Lecture notes: designing a minibinder against a LOG family protein

The target is a LOG family protein from Thermoprotei; the sequence used may be one domain of it.

Target sequence: MKVIGVACLGTEPSRELISKAREFVRELARLCGSGVYLALGGYWGLMKVVVEEALANDVQVVLFPPIEREYEQFPGKVLVIRTGMGYRLRSVVFVRSVDVLTILGGEAGTFQEAVTAYLEGKPVLVLGNTGLMTDKLAGFTPYLDTRELAEVKIISEPSVLAREACRLVSN

Starting minibinder, 77 residues: LKEEIKKVVAFLEEVAAKLKNKNHIYLTDAEDVLLMAKMLGDDDEKAQKALLAELREAESFFREAIKNPDAFKKVNQ

Predicted complex (target, then binder):
Amino acid sequence: MKVIGVACLGTEPSRELISKAREFVRELARLCGSGVYLALGGYWGLMKVVVEEALANDVQVVLFPPIEREYEQFPGKVLVIRTGMGYRLRSVVFVRSVDVLTILGGEAGTFQEAVTAYLEGKPVLVLGNTGLMTDKLAGFTPYLDTRELAEVKIISEPSVLAREACRLVSN
Amino acid sequence: LKEEIKKVVAFLEEVAAKLKNKNHIYLTDAEDVLLMAKMLGDDDEKAQKALLAELREAESFFREAIKNPDAFKKVNQ
């Protein structure tokens, strides 16, 4: 099975961003949910919304919590990968484990995870017009530097982002 | 702000150079924040503040990591 990663805001999300994240997950579940794992770095902030929506739509979820949070309570149907690593190194392990990384809006930590995906040769799909720092990735498409290691694409509609993520992992 | 960014970038560039052909995960972590610095180092003040906070966290992490030489050992092929 293929792995679609989701990196997103770790603090309290707006109602609009929650709505977009739920739309993304519902469309992903409809199009390719039975053929993928949805991978996230944790179960808080917007990530919690994504995990709960994925489970409500029968999408398999894998979490990569950092060592600081590995023994928190997670939903019983989630597979928890206990890397034993702090936030920084855990994020590298999480991103290396996906076939495509989707960015649903976030600040510096989420921005850095998009950069990690690029450096690891993973396609990156970024939700635009979130009002968050990750919107700045639009200024660097299709490649973050001259190495052209992976394609970075900005998509403002959550349903279109989900369809593109499913398309990329179907090949 | 730019001067503080440049100072931390110089340190992280030294770290990345020492990690070459050693621990891939540590190297990737150093290189991703260095690329982030190239992307945002001349952006607006809000972006520069966010970048500097991330750079300082990375600096703190690597200053602690280099105290343990085994953390930088080459991963077996």

Every structure and every outcome below is computed: the changes in binding are predictions, and none has been measured.

Round 1. Three changes enter the starting design together: Thr28→Val, Met36→Leu and Ala47→Leu. The set is predicted to destabilize the complex severely, so the starting design remains the current lead. In that lead, Thr28 on helix 2 touches the target's Val92 and Glu120 and hydrogen-bonds to Glu120. Met36, also on helix 2, sits against the target's Ala108, Phe111 and Gln112, while Ala47 on helix 3 rests on Lys136. The modelled variant has no reliable placement, so its new contacts cannot be read. Valine's side chain cannot hydrogen-bond, which may contribute, but the three changes cannot be separated.

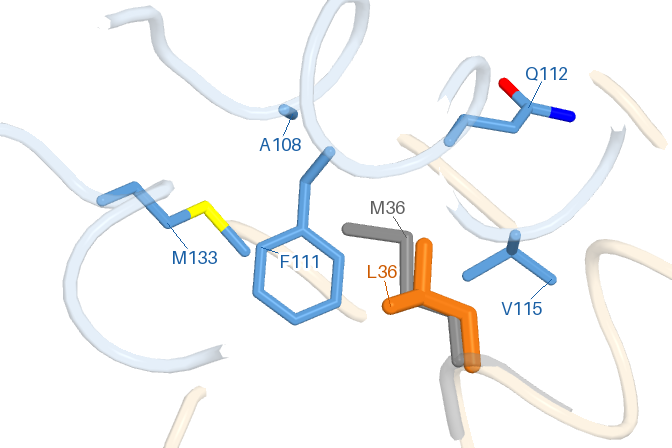
Met36→Leu on the binder, old side chain gray and new one orange, beside the target's Ala108, Phe111, Gln112, Val115 and Met133 in blue. The close-ups each come from a single predicted structure, whose polar contacts are dashed; the text counts only contacts that most of the models share.

Round 2. Here there is a single change, Met39→Glu. In silico it underperforms the current lead by a wide margin and is dropped. Met39, on helix 2, lies among the target's Phe111, Phe140 and Leu144, all nonpolar. The model gives no trustworthy position for Glu39. The likely reason is charge: an acidic side chain is poorly suited to such greasy surroundings.

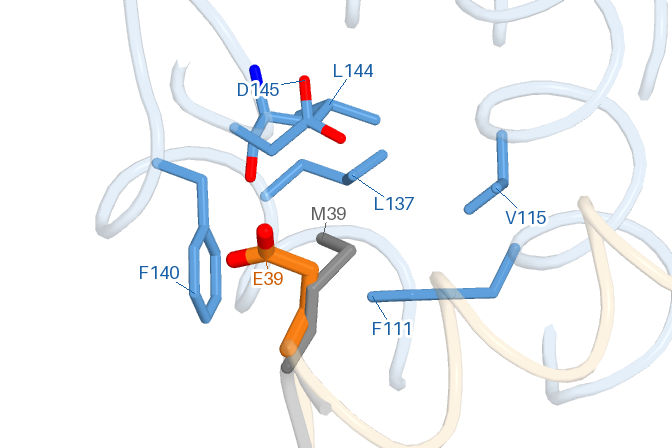
Met39→Glu, laid onto the earlier design's pose, near the target's Phe111, Val115, Leu137, Phe140, Leu144 and Asp145.

Round 3. The changes are Glu54→Asp, Ala58→Met and Phe61→Ala, all on helix 3. Computed binding goes down sharply, and the current lead stands. There, Glu54 forms a salt bridge with the target's Arg88, Ala58 only grazes that arginine, and Phe61 covers Arg88 and Leu89. The variant's interface is not confidently modelled. Alanine gives up the whole aromatic ring at position 61, a plausible cost, though the round does not isolate it.

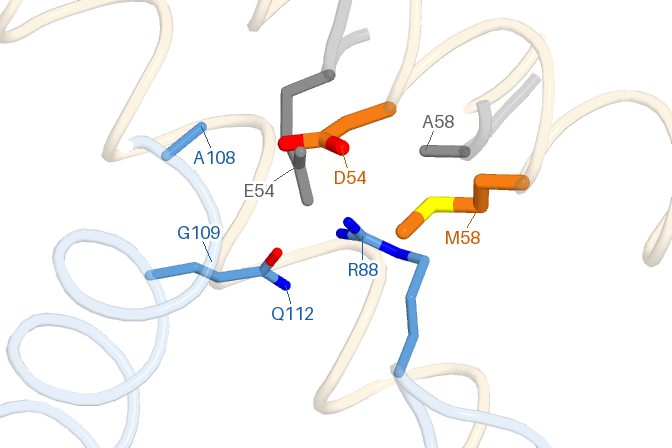
Glu54→Asp and Ala58→Met near the target's Arg88, Ala108, Gly109 and Gln112.

Round 4. Leu35→Met is tried alone. Computed binding is essentially unchanged, and the current lead is kept. Leu35, on helix 2, touches the target's Val115, Tyr118, Leu119, Leu144 and Asp145; Met35 retains all of these except Tyr118. Both side chains are nonpolar and similar in size, which probably explains the tolerance.

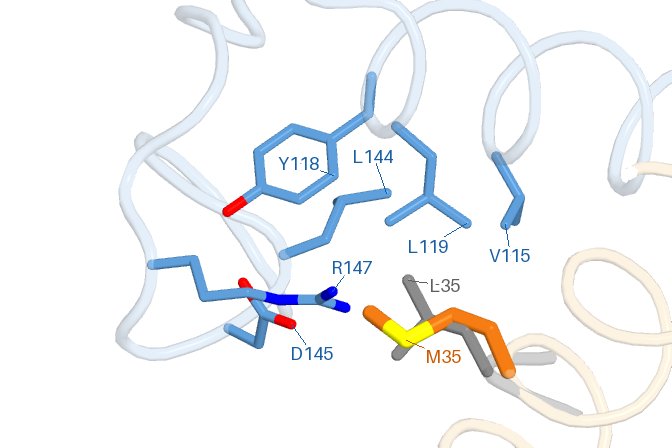
Leu35→Met near the target's Val115, Tyr118, Leu119, Leu144, Asp145 and Arg147.

Round 5. Leu35→Met returns, now with Ile25→Pro and Glu54→Met. This combination is predicted to impair binding badly and is not carried forward. In the lead, Ile25 on helix 2 contacts the target's Leu89 and Val92, and Glu54 pairs with Arg88; none of the new side chains has a dependable position. Since Leu35→Met alone is nearly neutral, suspicion falls on the other two changes. Proline commonly disrupts helices, so it is a strong suspect, but not a proven one.

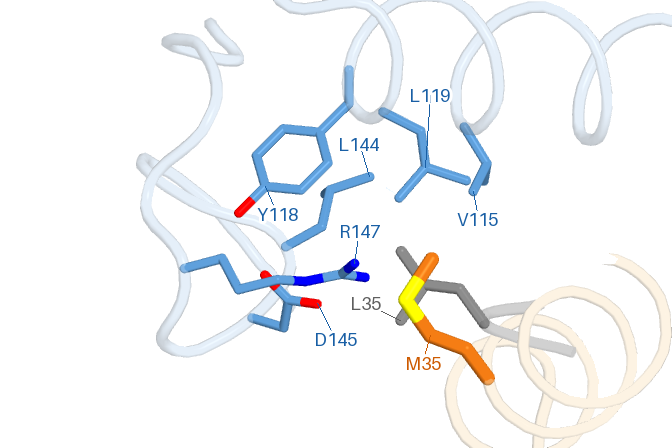
Leu35→Met, as part of the triple change, near the target's Val115, Tyr118, Leu119, Leu144, Asp145 and Arg147.

Round 6. The change is Asp29→Tyr, on helix 2. It is predicted to stabilize the complex and becomes the current lead. Asp29 has a salt bridge with the target's Arg88 and a hydrogen bond to Gln112. Tyr29 gives up both and instead lies against Arg88 and Leu89. Nearby, the binder's Ile25 gains contact with Arg96, while Phe61 loses Arg88. An aromatic ring can cover both a leucine and the long side chain of an arginine, which may outweigh the lost polar contacts.

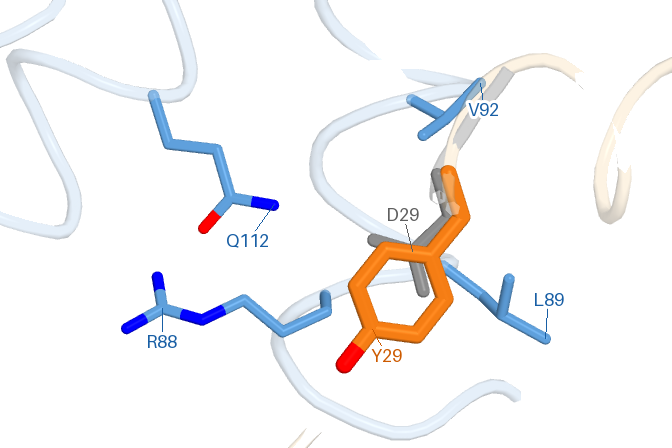
Asp29→Tyr near the target's Arg88, Leu89, Val92 and Gln112.

Round 7. Tyr26→Arg is made on the Tyr29 design. The modelled interface deteriorates greatly, and the current lead stays. Both Tyr26 and Arg26, on helix 2, touch the target's Leu89. Elsewhere, the binder's Ile25 loses Arg96 and Asp32 loses Gln112. A positive charge is probably a poorer partner for leucine than an aromatic ring.

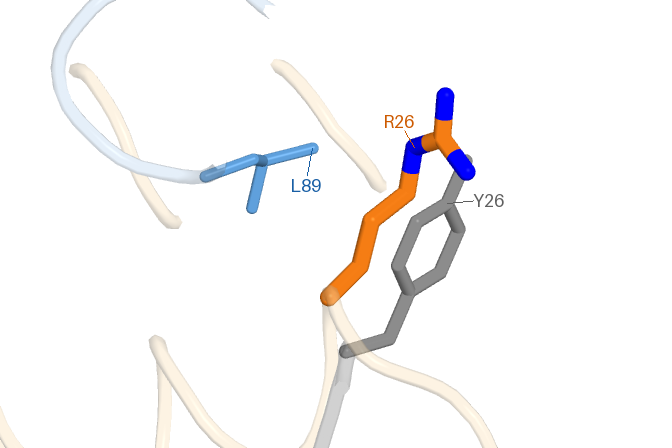
Tyr26→Arg near the target's Leu89.

Round 8. Asp44→Glu alters a loop residue. The variant falls far below the current lead in silico and is set aside. Asp44 forms a salt bridge with the target's Lys136, but Glu44 has no confident placement. Glutamate carries the same charge on a slightly longer side chain, so simple chemistry does not account for so large a drop, and the contacts offer no explanation.

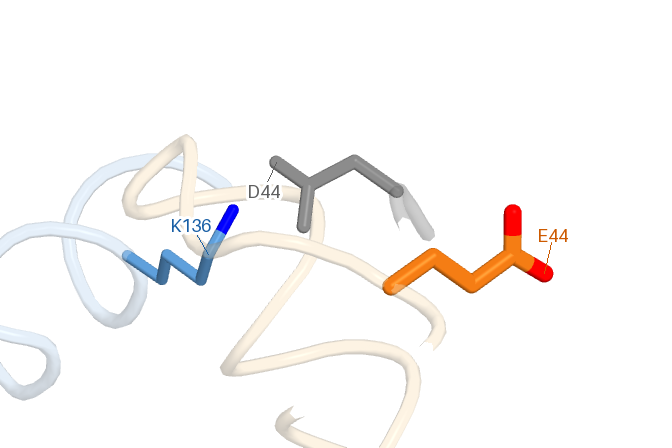
Asp44→Glu, laid onto the earlier design's pose, near the target's Lys136.

Round 9. Glu54→Met is now tested by itself. It is predicted to destabilize the complex, and the lead is unchanged. Glu54 has its salt bridge with the target's Arg88 and also touches Ala108. Met54 touches Arg88, Ala108 and Gln112, but cannot pair with the arginine's charge, a likely part of the loss. The binder's His24 and Thr28 also lose their hydrogen bonds to Glu120.

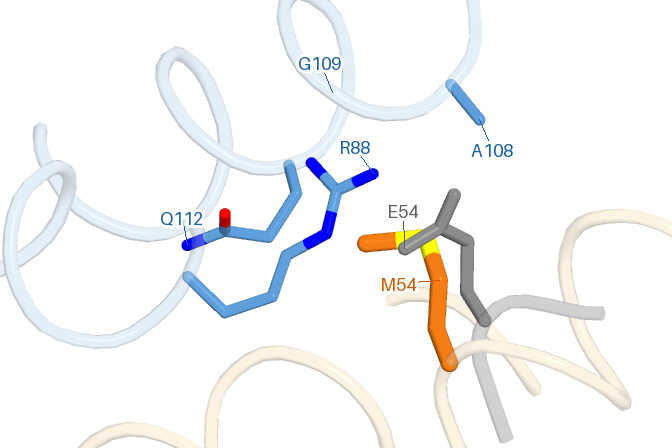
Glu54→Met near the target's Arg88, Ala108, Gly109 and Gln112.

Round 10. Lys38→Arg, Met39→Leu and Glu54→Gln go in together. The trio underperforms the current lead in silico and is rejected. Leu39 keeps Met39's contacts with the target's Phe111, Phe140 and Leu144. Gln54 exchanges the salt bridge with Arg88 for a side-chain hydrogen bond to the backbone of Ala108. Lys38 has no steady contact, whereas Arg38 comes near Arg147, where like charges should repel. That may hurt, but the blame cannot be divided.

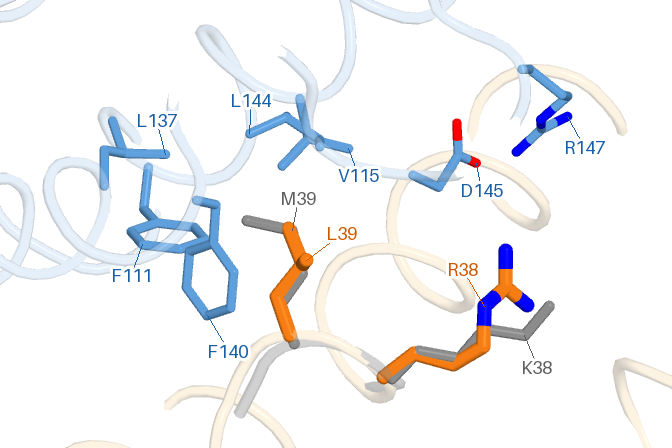
Met39→Leu and Lys38→Arg near the target's Phe111, Val115, Leu137, Phe140, Leu144, Asp145 and Arg147.

Round 11. The changes are Tyr26→Leu, Leu27→Tyr and Glu54→Gln. Together they outperform the previous design in silico, and the triple variant is the new current lead. Leu26 still covers the target's Leu89, and residue 27 has no steady target contact before or after. Gln54 loses the salt bridge with Arg88, keeps Ala108 and gains a hydrogen bond to Gln112. Elsewhere, the binder's Glu31 now forms a salt bridge with Arg147, and His24 packs against Glu120. The added polar contacts may help, but no single change can claim the gain.

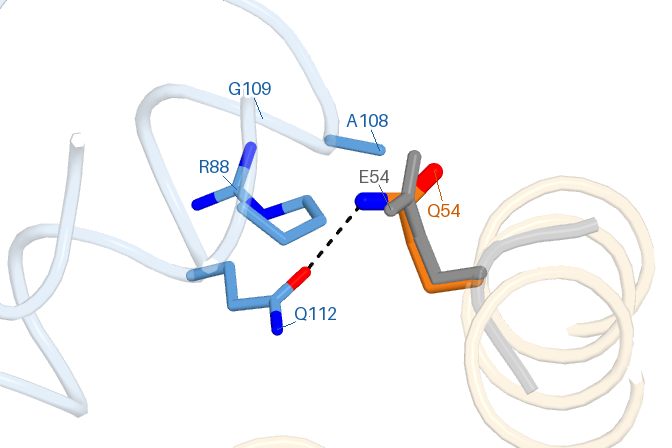
Glu54→Gln near the target's Arg88, Ala108, Gly109 and Gln112.

Round 12. Three helix 2 changes follow: Ile25→Phe, Leu26→Ala and Glu31→Arg. Computed binding goes down, so the lead holds. Phe25 keeps the target's Val92 and Arg96 and adds Met85 and Val93, yet Ala26 hardly reaches Leu89. Arg31 loses the salt bridge with Arg147 and makes only slight contact with Leu119. Reversing the charge opposite an arginine is a likely fault, though the other changes may share it.

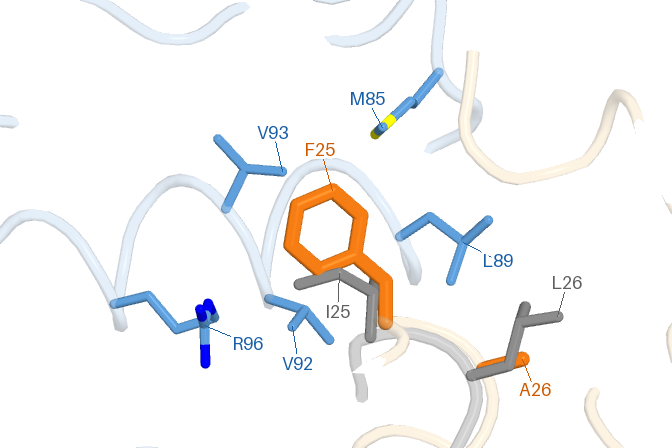
Ile25→Phe and Leu26→Ala near the target's Met85, Leu89, Val92, Val93 and Arg96.

Round 13. Tyr29→Ile is a lone change. It is predicted to impair binding and is not adopted. Tyr29 covers the target's Arg88 and Leu89; Ile29 keeps Leu89, gains Val92 and loses Arg88. Isoleucine has no aromatic ring to lay against the arginine, which probably matters. The binder's Leu26 also loses its contact with Leu89.

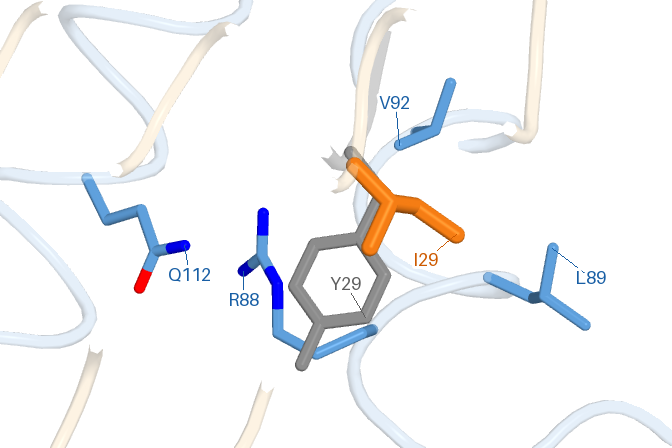
Tyr29→Ile near the target's Arg88, Leu89, Val92 and Gln112.

Round 14. Asn23→Asp, Lys38→Arg and Ala53→Glu are combined. The prediction barely moves, and the current lead is retained. Positions 23 and 53 have no steady target contact before or after. Arg38 again approaches the target's Arg147, an unfavorable pairing of like charges, but any cost is small or offset within the set.

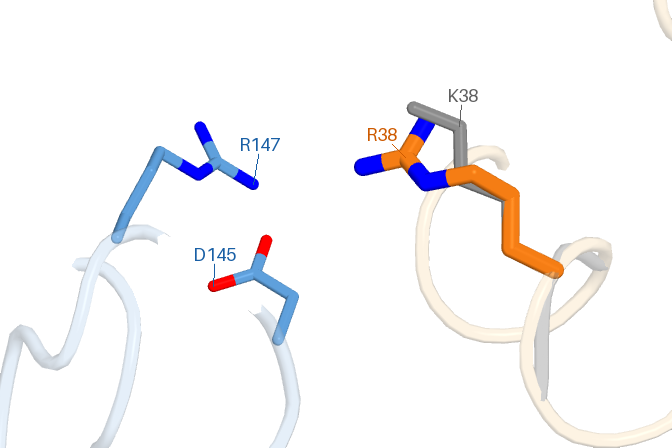
Lys38→Arg near the target's Asp145 and Arg147.

Round 15. Phe61→Tyr changes one residue on helix 3. The modelled interface deteriorates, and the lead remains. Both rings touch the target's Leu89, so the added polar hydroxyl beside a nonpolar residue is a possible cause. The binder's His24 also loses its contacts with Glu120, and Leu35 loses Leu144.

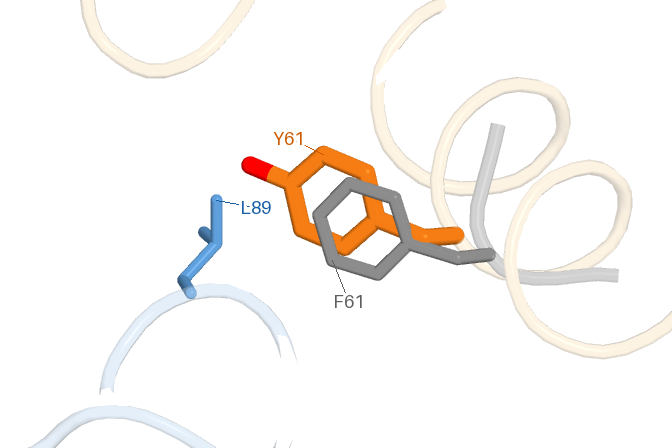
Phe61→Tyr near the target's Leu89.

Round 16. Asp44→Glu is made again, this time on the newer lead. Computed binding stays about level, and Asp44 is kept. Either acid forms the salt bridge with the target's Lys136, consistent with their shared charge. The contrast with round 8 shows that a change's predicted effect can depend on the design around it; the contacts do not reveal why.

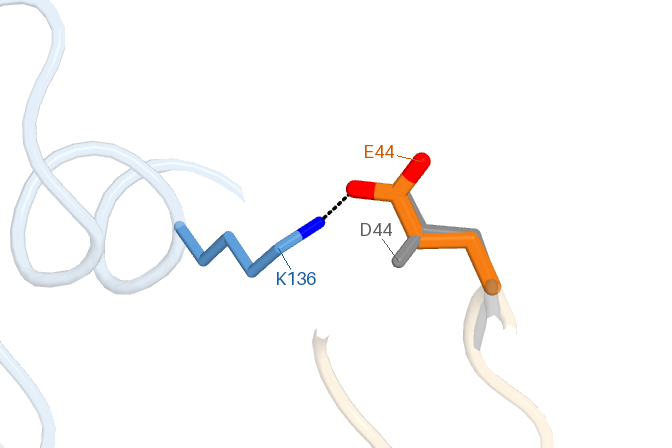
Asp44→Glu near the target's Lys136.

Round 17. The change is Leu40→Phe, on helix 2. It is predicted to destabilize the complex and is discarded. Leu40 touches the target's Phe111; Phe40 adds Met133 and Lys136. Meanwhile the binder's Asp44 loses its salt bridge with Lys136, and Asp43 no longer packs there, though its own salt bridge remains. The bulkier ring may disturb these neighbors, so more contact at one position need not mean a better interface.

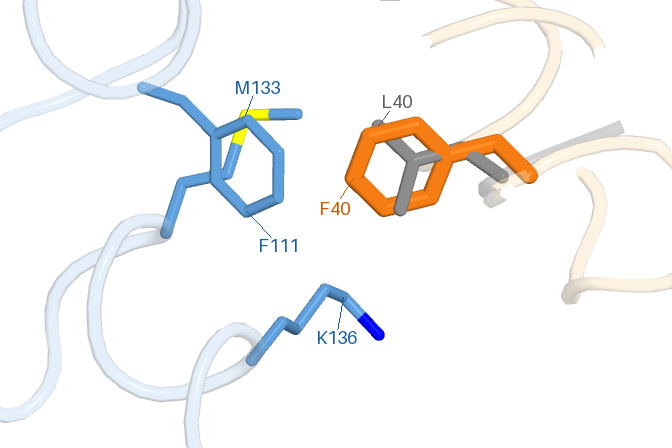
Leu40→Phe near the target's Phe111, Met133 and Lys136.

The best design overall is the one from round 11, predicted to bind better than the start. It carries Tyr26→Leu, Leu27→Tyr, Asp29→Tyr and Glu54→Gln.

Final minibinder: LKEEIKKVVAFLEEVAAKLKNKNHILYTYAEDVLLMAKMLGDDDEKAQKALLAQLREAESFFREAIKNPDAFKKVNQ

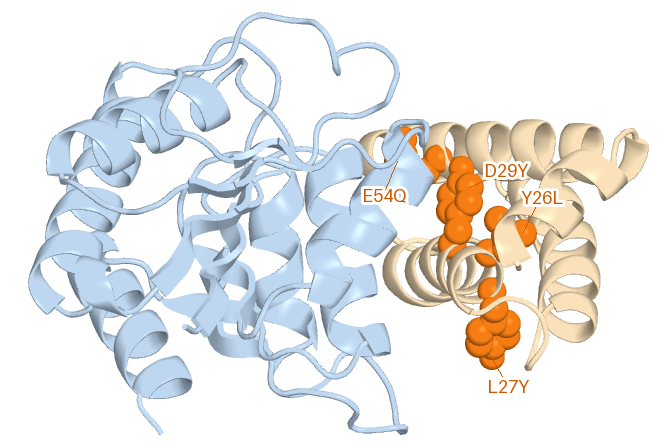
The whole final complex, target pale blue and binder pale orange, with side chains that differ from the start shown as orange spheres.

What this target wants from a binder

The predictions favor a nonpolar helix 2 face. Position 39, among the target's Phe111, Phe140 and Leu144, wants a nonpolar side chain: methionine serves, glutamate fails badly, and leucine is unresolved because it appears only in a losing set. Position 35 accepts leucine or methionine. Position 40 favors leucine over phenylalanine.

Around the target's Arg88 and Leu89, tyrosine is the best choice tried at position 29, ahead of aspartate and isoleucine. Position 26 suits tyrosine or leucine, but not arginine. Position 61 favors phenylalanine over tyrosine. Position 25 is best left as isoleucine, although its proline and phenylalanine variants were tested only in company.

Charge should complement the target. Acids at positions 43 and 44 suit Lys136, and Glu31 suits Arg147; arginine at 31 or 38 places like charge near Arg147, with no predicted benefit in the sets tried. At position 54, glutamate beats methionine, while glutamine appears in both a winning and a losing set, so its own value remains open.

Above all, the predictions advise against putting charge into the greasy patch, proline into helix 2, or extra bulk where it may unsettle neighboring salt bridges.